# A nanobody against a DUF1801 domain-containing protein

The binder covers a mostly helical surface of a DUF1801 domain-containing protein from Flavobacteriia, where nonpolar side chains lie among histidines and glutamates. All structures and outcomes here are computer predictions of binding, with nothing measured.

Target sequence: MNPVEEYIERKPPEERPLWHHLRFLILESGEGITEGIKYGLPFFMHHKKIWIYLNPIKGGVDVSFMDGVQFEGVQHLLRVDGRKRVGSYRVHSVESIVHEELELLIEAAHEFKRNKS

Starting nanobody (VHH): QVQLQESGGGLVQAGGSLRLSCAASGRTDSTHRMGWFRQAPGTEREFVAAIGVYFGRTYYADSVKGRFTISIDKAKNTVYLQMNSLKPEDTAVYYCAAEVYGGGGFEPDYWGQGTQVTVSS

Computed backbone of the complex, before any changes:
Amino acid sequence: MNPVEEYIERKPPEERPLWHHLRFLILESGEGITEGIKYGLPFFMHHKKIWIYLNPIKGGVDVSFMDGVQFEGVQHLLRVDGRKRVGSYRVHSVESIVHEELELLIEAAHEFKRNKS
Amino acid sequence: QVQLQESGGGLVQAGGSLRLSCAASGRTDSTHRMGWFRQAPGTEREFVAAIGVYFGRTYYADSVKGRFTISIDKAKNTVYLQMNSLKPEDTAVYYCAAEVYGGGGFEPDYWGQGTQVTVSS
């Protein structure tokens, strides 16, 4: 069984839809994306480099972008909380996600990786 | 609950074109892929094409690559299948389908009622 899938299946049943939704949204966003468990959390790598991770919070999940502070035009959507590099987008349910914002952030994350390579 | 309504089927000569539409309604925000299957009499339903709802990645059966194009209008929650260079073997009932969560193969959770496509020689 896939370790990220195992991680999510250990969550209470009512939480699993949000975790799987975010997981597949990230995986389906482009090519060269892989998933794994790092530091006890679901991580997504873009061409083998750490890119995005999912962090549980009370009542939801933070979608954490490793380089989110550097995203042009969309960094205002992110919580930084004193971190120098990571920016996070907080979501509480599939139904409450503003998908336009999350899609823009994921696209910015792709753009960031393209510009660094 | 996701409801799917197909349209655009009909009779066309070999070599011709048709465009199928599938309008989705209901709880569509959880849907990650939409696509098309087809079934000719006496055969099993077979995959034709799929598209990722959020980022637009496309997937095609080998038998239709280069001839069919799938697309999505997110504002209308509508998926299109442009079918070009049609052959008599493309004759089938075409079903729209939607998958709530992604994964490996396209494994739909919701189905439309189907629309007949008939390609005459």
């Amino acid at each position: 069984m896939n370790p990220v899938e195992e991680y999510i299946e250990r969550k209470p049943p009512e939480e699993r839809p949000l975790w799987h939704h975010l997981r597949f949204l990230i995986l389906e966003s482009g090519e060269g994306i892989t998933e794994g468990i790092k530091y006890g959390l679901p991580f997504f790598m873009h061409h083998k480099k750490i890119w995005i991770y999912l962090n549980p919070i009370k009542g939801g999940v933070d979608v954490s972008f490793m380089d989110g502070v550097q995203f042009e035009g969309v960094q205002h959507l992110l919580r930084v909380d004193g971190r120098k590099r990571v920016g996070s987008y907080r979501v509480h349910s599939v139904e409450s996600i503003v998908h336009e914002e999350l899609e823009l952030l994921i696209e910015a994350a792709h753009e960031f990786k393209r510009n660094k390579s | 609950q996701v409801q799917l309504q197909e349209s655009g089927g009909g009779l066309v000569q070999a070599g011709g074109s048709l465009r199928l539409s599938c309008a989705a309604s209901g709880r569509t925000d959880s849907t990650h892929r939409m696509g098309w299957f087809r079934q000719a009499p006496g055969t099993e339903r077979e995959f034709v094409a799929a598209i990722g709802v959020y980022f637009g990645r496309t997937y095609y059966a080998d038998s239709v690559k280069g001839r069919f194009t799938i697309s999505i209008d997110k504002a209308k929650n509508t998926v299109y299948l442009q079918m070009n260079s049609l052959k008599p073997e493309d004759t089938a009932v075409y079903y729209c389908a939607a998958e709530v969560y992604g994964g490996g193969g396209f494994e739909p959770d919701y189905w439309g009622q189907g629309t007949q496509v008939t390609v005459s020689s």

Residues are numbered sequentially along each chain, without an antibody numbering scheme. Substitutions are always in the binder, and each variant is made from, and compared with, the best design so far.

## CDR1 and CDR2 on the target's helices

Problem. Binder His32 hydrogen-bonds to target His21 and packs against His21, Phe24 and Leu25. Binder Phe55 rests on target Leu25, Ser29, Glu103, Ile106 and Glu107. What do p.His32Ile and p.Phe55His do together?

Solution. The pair is computed to be strongly unfavorable, and no reliable pose emerges. Histidine may be too polar for the surface that Phe55 covers, though losing the hydrogen bond could also matter.

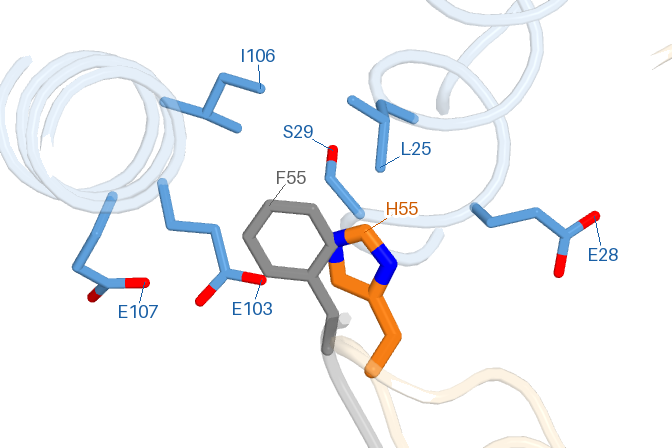
Binder p.Phe55His near target Leu25, Glu103 and Ile106, with the old side chain gray, the new one orange and target residues blue. These views use one predicted model apiece and draw its polar contacts as dashes; only those that persist from model to model count as bonds in the text.

Problem. Binder Tyr54, next to Phe55, lies against target His21, Leu25, His99 and Glu103. How does a variant with p.Tyr54Arg and p.Phe55Lys fare?

Solution. It is computed to be highly unfavorable, with no trustworthy placement. Despite the nearby glutamates, flexible cations probably cannot replace two rings covering target Leu25.

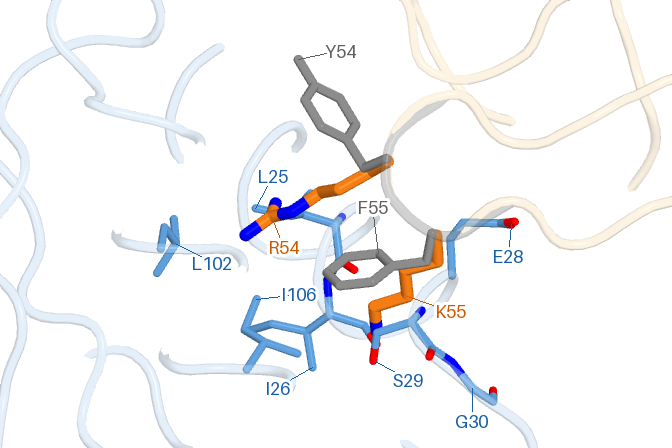
Binder p.Tyr54Arg and p.Phe55Lys, laid onto the earlier pose, near target Leu25, Glu28 and Ile106.

## CDR3 and the neighboring loops

Problem. Binder Gly102 grazes target Phe24, while binder Gly103 grazes Phe24 and Glu28. What follows from p.Gly102Ser with p.Gly103Arg?

Solution. The computed effect is neutral, so neither is kept. Ser102 settles against target Phe24, but Arg103 finds no lasting partner. The loop seems to have room for both side chains without profiting from them.

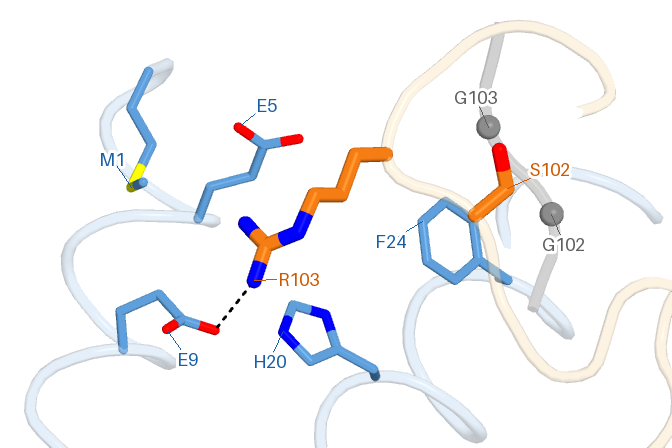
Binder p.Gly102Ser and p.Gly103Arg with target Glu9, His20 and Phe24.

Problem. Binder Arg33 forms a salt bridge with target Glu28, which binder Gly103 only brushes. What is the effect of p.Arg33Leu and p.Gly103Asn?

Solution. This combination is computed to be very unfavorable and leaves the pose uncertain. Leucine removes a positive charge beside an acidic residue, a plausible cost, although the asparagine may contribute.

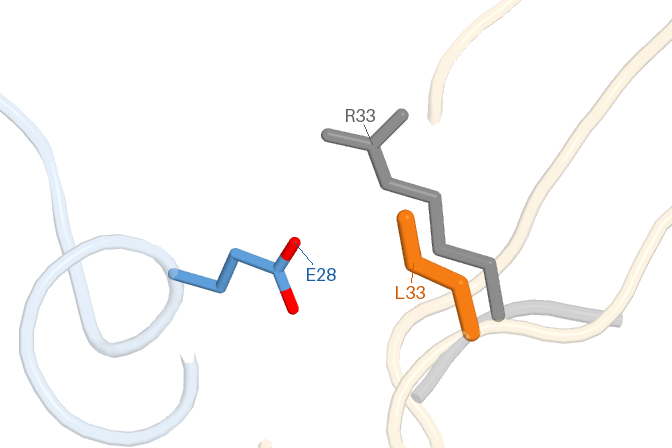
Binder p.Arg33Leu beside target Glu28.

Problem. Binder Phe55 covers target Leu25 and Ile106, and binder Gly102 skims Phe24. What happens with p.Phe55Asp and p.Gly102Glu?

Solution. The acidic pair is computed to be strongly unfavorable, and the binder cannot be placed reliably. Aspartate would give up the ring's nonpolar packing and bring negative charge toward target Glu103 and Glu107.

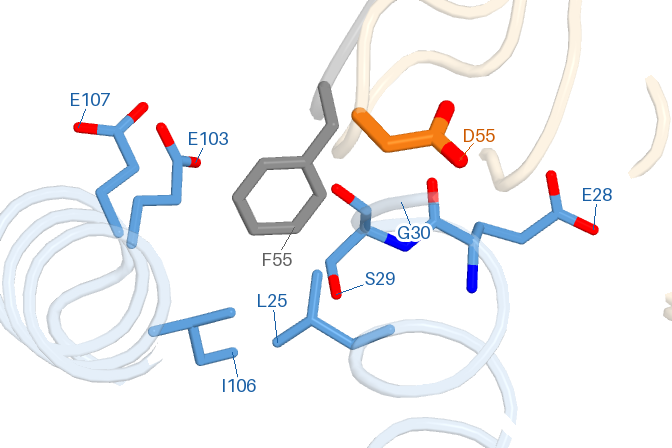
Binder p.Phe55Asp, laid onto the earlier pose, among target Leu25, Glu103, Ile106 and Glu107.

Problem. Binder Tyr54 spans target His21, Leu25, His99 and Glu103, whereas binder Gly102 hardly meets Phe24. How do p.Tyr54Arg and p.Gly102Val compare with the best design so far?

Solution. Together they are computed to be markedly unfavorable, with no credible pose. Both variants carrying Arg54 fare badly, which suggests that the tyrosine ring matters, though neither isolates it.

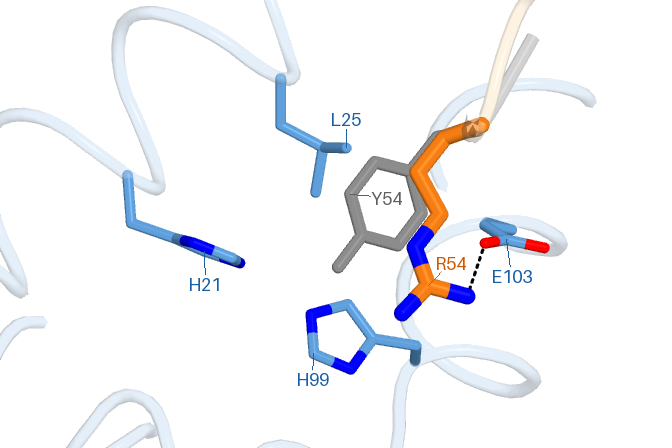
Binder p.Tyr54Arg with target His21, Leu25, His99 and Glu103.

Problem. Binder Ser30 lightly touches target His21 and Val94, as binder Gly102 does Phe24. What comes of p.Ser30Asn with p.Gly102Met?

Solution. The variant is computed to be essentially neutral and is set aside. Asn30 stays at the margin, while Met102 packs against target Phe24 and Glu28. Extra contact evidently need not improve the prediction.

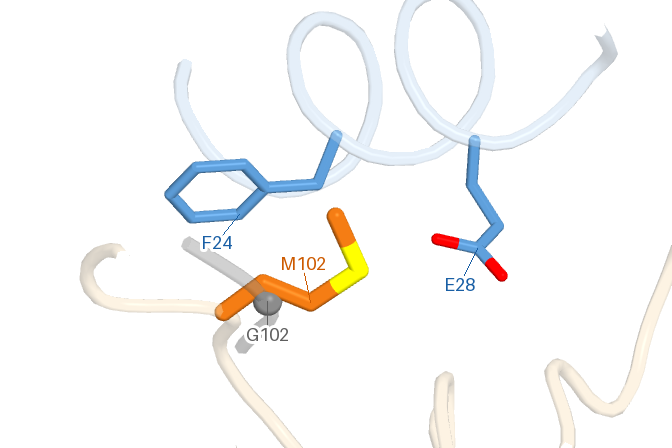
Binder p.Gly102Met beside target Phe24 and Glu28.

## CDR1 and the region around target His21 and Glu95

Problem. Binder Arg27 lies against target Glu95 and forms a salt bridge with it, while binder Phe55 sits on Leu25 and Ile106. What do p.Arg27Gln and p.Phe55His do?

Solution. They are computed to be severely unfavorable, and no dependable complex forms in the model. Glutamine cannot keep the salt bridge, but His55 now appears in two large losses, making the missing phenylalanine the likelier cause.

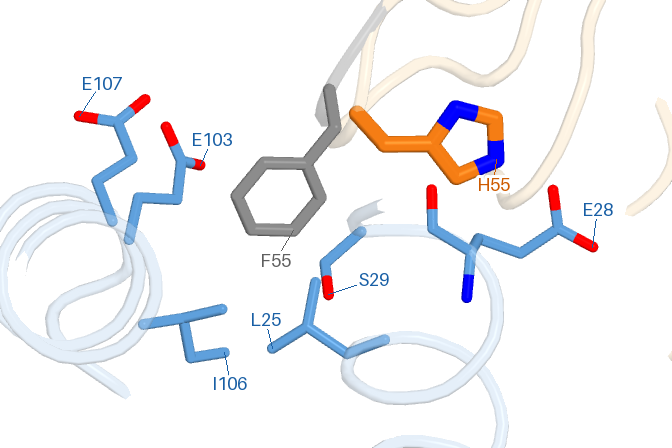
Binder p.Phe55His, laid onto the earlier pose, near target Leu25, Ser29 and Ile106.

Problem. Binder Asp29 grazes target His21, Val94, Glu95 and His99. Binder His32 hydrogen-bonds to His21 and also covers Phe24 and Leu25. What is the result of p.Asp29Glu with p.His32Leu?

Solution. The result is computed to be favorable, and this becomes the best design so far. Leu32 keeps the packing on target His21, Phe24 and Leu25 without the hydrogen bond, while Glu29 only brushes His99. Leucine plausibly suits this largely nonpolar patch, though the credit cannot be divided.

Other contacts shift too. Binder Arg27 and Arg33 lose their salt bridges, and Tyr54 leaves target His21. Binder Arg33 now leans on target Phe24, binder Arg57 rests on target Glu28, and binder Ser30 hydrogen-bonds to the backbone of target Val94.

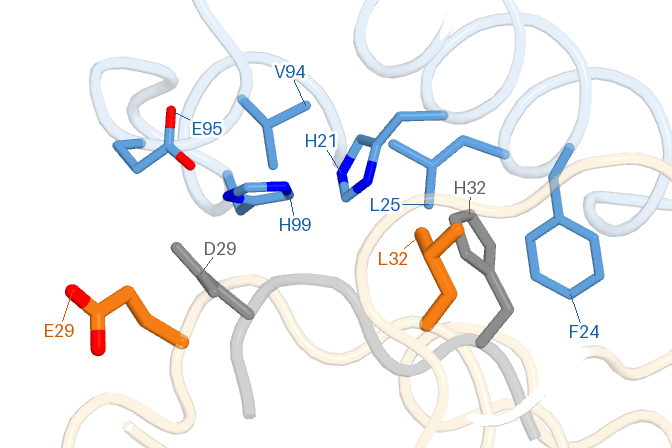
Binder p.His32Leu and p.Asp29Glu with target His21, Phe24, Leu25 and His99.

Problem. In this design, binder Tyr101 packs against target Pro17 and Val94 and hydrogen-bonds to Glu95, and binder Gly103 skims His20. How do p.Tyr101Thr and p.Gly103Met fare?

Solution. This pair is computed to be favorable, and both are carried forward. Met103 lies against target His20, which Thr101 just grazes. Hydrogen bonds from binder Ser30 to target Val94 and from the binder Val100 backbone to target His21 disappear. Removing the ring may let CDR3 settle with a longer side chain on His20.

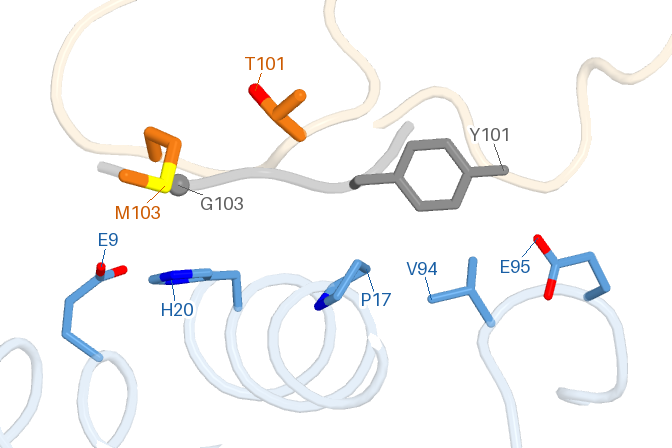
Binder p.Tyr101Thr and p.Gly103Met near target Pro17, His20, Val94 and Glu95.

Problem. Binder Leu32 covers target His21, Phe24 and Leu25, and binder Thr101 brushes His20. What happens on restoring the starting residues with p.Leu32His and p.Thr101Tyr?

Solution. The reversal is computed to be unfavorable. His32 regains its hydrogen bond to target His21, Tyr101 bonds to the Pro17 backbone and packs on His20 and His21, and binder Arg33 recovers its salt bridge. However, binder Met103 leaves target His20, and binder Glu29 approaches the like-charged target Glu95. These costs may outweigh the added polar bonds.

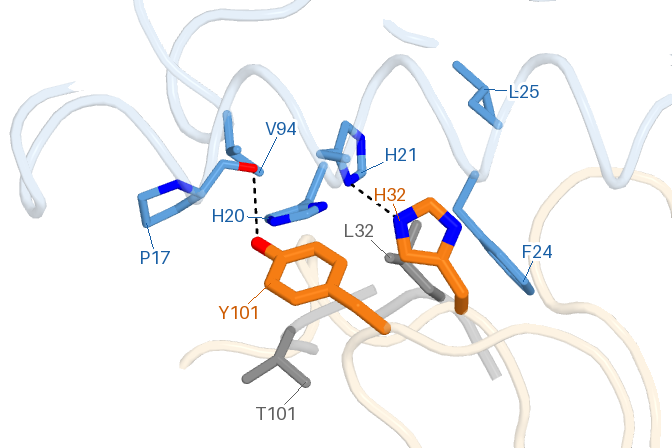
Binder p.Leu32His and p.Thr101Tyr with target Pro17, His20, His21 and Phe24.

## The surface around target Leu25 and Glu28

Problem. Binder Leu32 and Phe55 share target Leu25, with Phe55 also reaching Glu28, Ser29, Glu103 and Ile106. What do p.Leu32Thr and p.Phe55Trp bring?

Solution. The change is computed to be unfavorable. Trp55 keeps the old contacts, reaches target Glu107 and hydrogen-bonds to the Leu25 backbone, but Thr32 retains only Phe24. The shorter, more polar threonine probably covers the patch poorly, so tryptophan's own effect remains open.

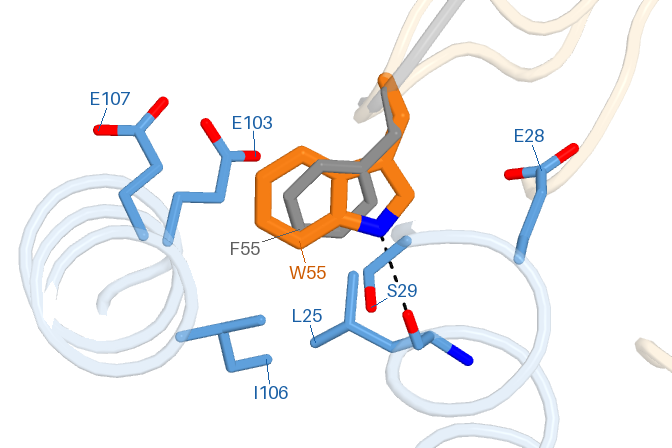
Binder p.Phe55Trp among target Leu25, Glu28, Ile106 and Glu107.

Problem. Binder Arg57 rests on target Glu28, and binder Met103 on target His20. What is the effect of p.Arg57His with p.Met103Tyr?

Solution. Their joint effect is computed to be unfavorable. Both new residues keep the same partners, so the contacts do not explain the loss. Less positive charge near target Glu28 is one possibility.

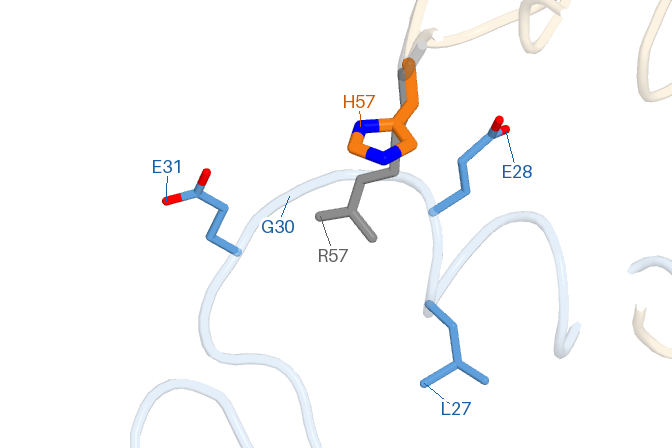
Binder p.Arg57His near target Leu27, Glu28 and Gly30.

## CDR3 and the surface around target His20 and Phe24

Problem. Binder Glu99 grazes target Phe24, and binder Thr101 grazes His20. What follows from p.Glu99Arg and p.Thr101Phe?

Solution. The variant is computed to be strongly unfavorable. Arg99 has no stable target contact, and Phe101 packs on target Pro17. Binder Arg33 regains its salt bridge, yet Met103 leaves target His20, as it does in the variant restoring Tyr101. A ring at position 101 may displace the loop, and the charge reversal could disturb it further.

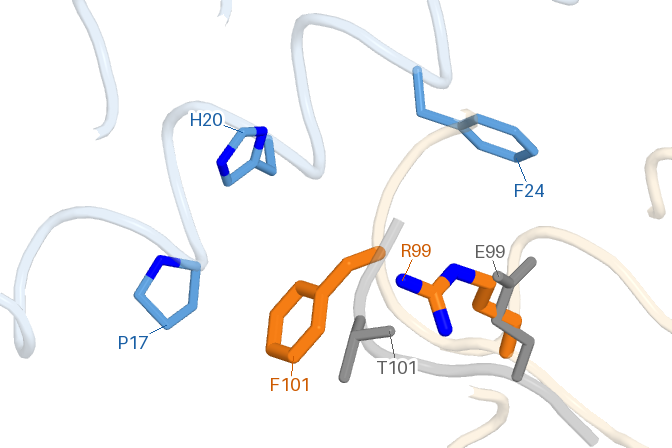
Binder p.Thr101Phe and p.Glu99Arg with target Pro17, His20 and Phe24.

Problem. Binder Met103 lies against target His20, while binder Pro108 makes no steady contact with the target. How does p.Met103Arg with p.Pro108Val fare?

Solution. It is computed to be favorable, and both substitutions join the best design so far. Arg103 packs on target His20, and Val108 stays off the interface, so no new contact explains the gain. Arginine may suit the acidic surroundings, or valine may reshape the loop. The earlier neutral variant with Arg103 suggests that any benefit depends on its neighbors.

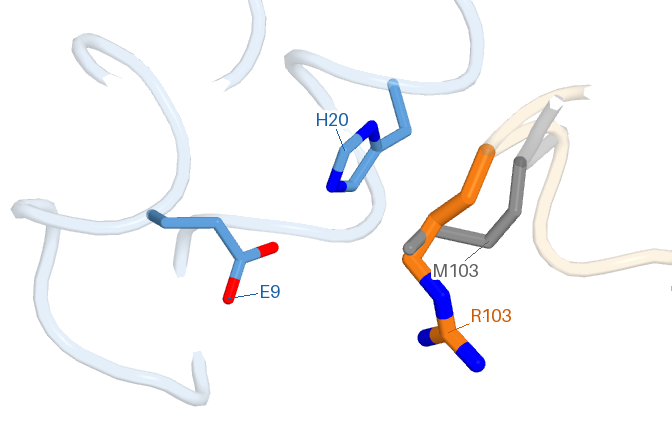
Binder p.Met103Arg near target Glu9 and His20.

Problem. Binder Tyr59 hydrogen-bonds to target Glu28, and binder Gly102 skims His20, Arg23 and Phe24. What do p.Tyr59Phe and p.Gly102Asn do?

Solution. The two are computed to be unfavorable. Lacking the hydroxyl, Phe59 only brushes target Glu28, while Asn102 grazes Arg16, Pro17 and His20. Binder Leu32 and Arg33 lose their packing on target Phe24, and binder Arg103 loses target His20, although the Arg33 salt bridge returns. The missing hydrogen bond and a shifted loop could both be responsible.

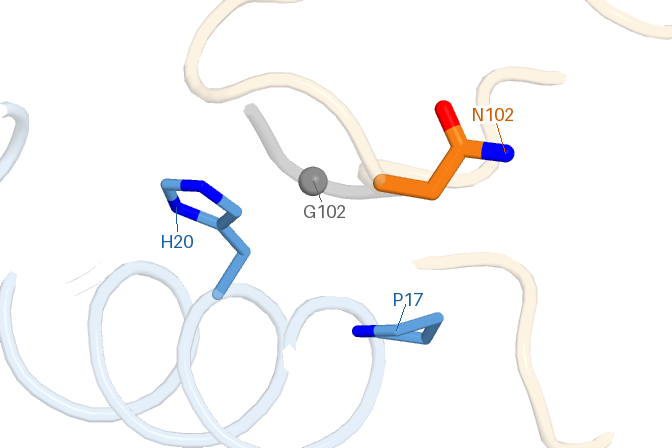
Binder p.Gly102Asn, with the old binder laid onto the new pose, near target Pro17 and His20.

Problem. Binder Arg33 leans on target Phe24, and binder Thr101 lightly touches His20. What comes of p.Arg33Glu with p.Thr101Val?

Solution. This is computed to be highly unfavorable. Glu33 still packs on target Phe24, and Val101 packs on His20, so lost packing is an unlikely cause. Negative charge near target Glu28 is more plausible, though the valine is not tested alone.

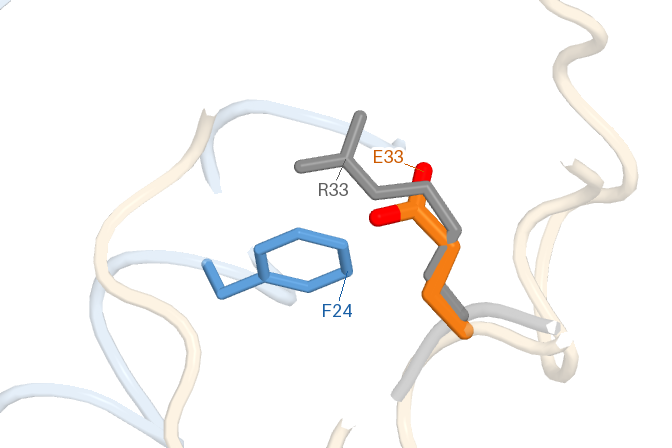
Binder p.Arg33Glu beside target Phe24.

## What the target wants from a binder

The best design overall carries p.Asp29Glu, p.His32Leu, p.Tyr101Thr, p.Gly103Arg and p.Pro108Val. Its predicted binding is far better than that of the start, and its interface is modelled with confidence.

Final nanobody: QVQLQESGGGLVQAGGSLRLSCAASGRTESTLRMGWFRQAPGTEREFVAAIGVYFGRTYYADSVKGRFTISIDKAKNTVYLQMNSLKPEDTAVYYCAAEVTGRGGFEVDYWGQGTQVTVSS

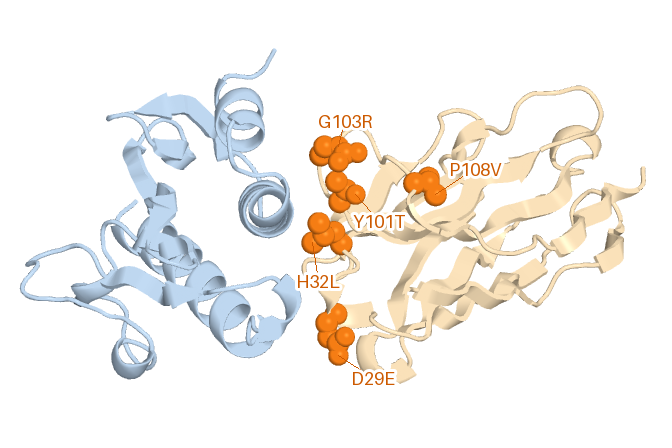
The final complex, with the target pale blue, the binder pale orange and side chains that differ from the start as orange spheres.

Because substitutions come in pairs, preferences at single positions remain inferences. The predictions favor nonpolar cover over target Phe24 and Leu25: leucine at binder position 32, with the rings of Tyr54 and Phe55 extending toward target His99, Glu103 and Ile106. Around this core, they favor binder Arg33 on target Phe24, the Tyr59 hydroxyl bonded to target Glu28, and framework Lys74, never varied here, in a salt bridge with target Glu103. In CDR3, they favor a small threonine at binder position 101 and a long, flexible side chain at 103 against target His20, preferably arginine alongside Val108.

The predictions disfavor charged replacements for the binder's rings at 54 and 55, histidine at 55, loss of arginine at 33 and a ring at 101. Added hydrogen bonds or salt bridges do not rescue the variants that give up central packing.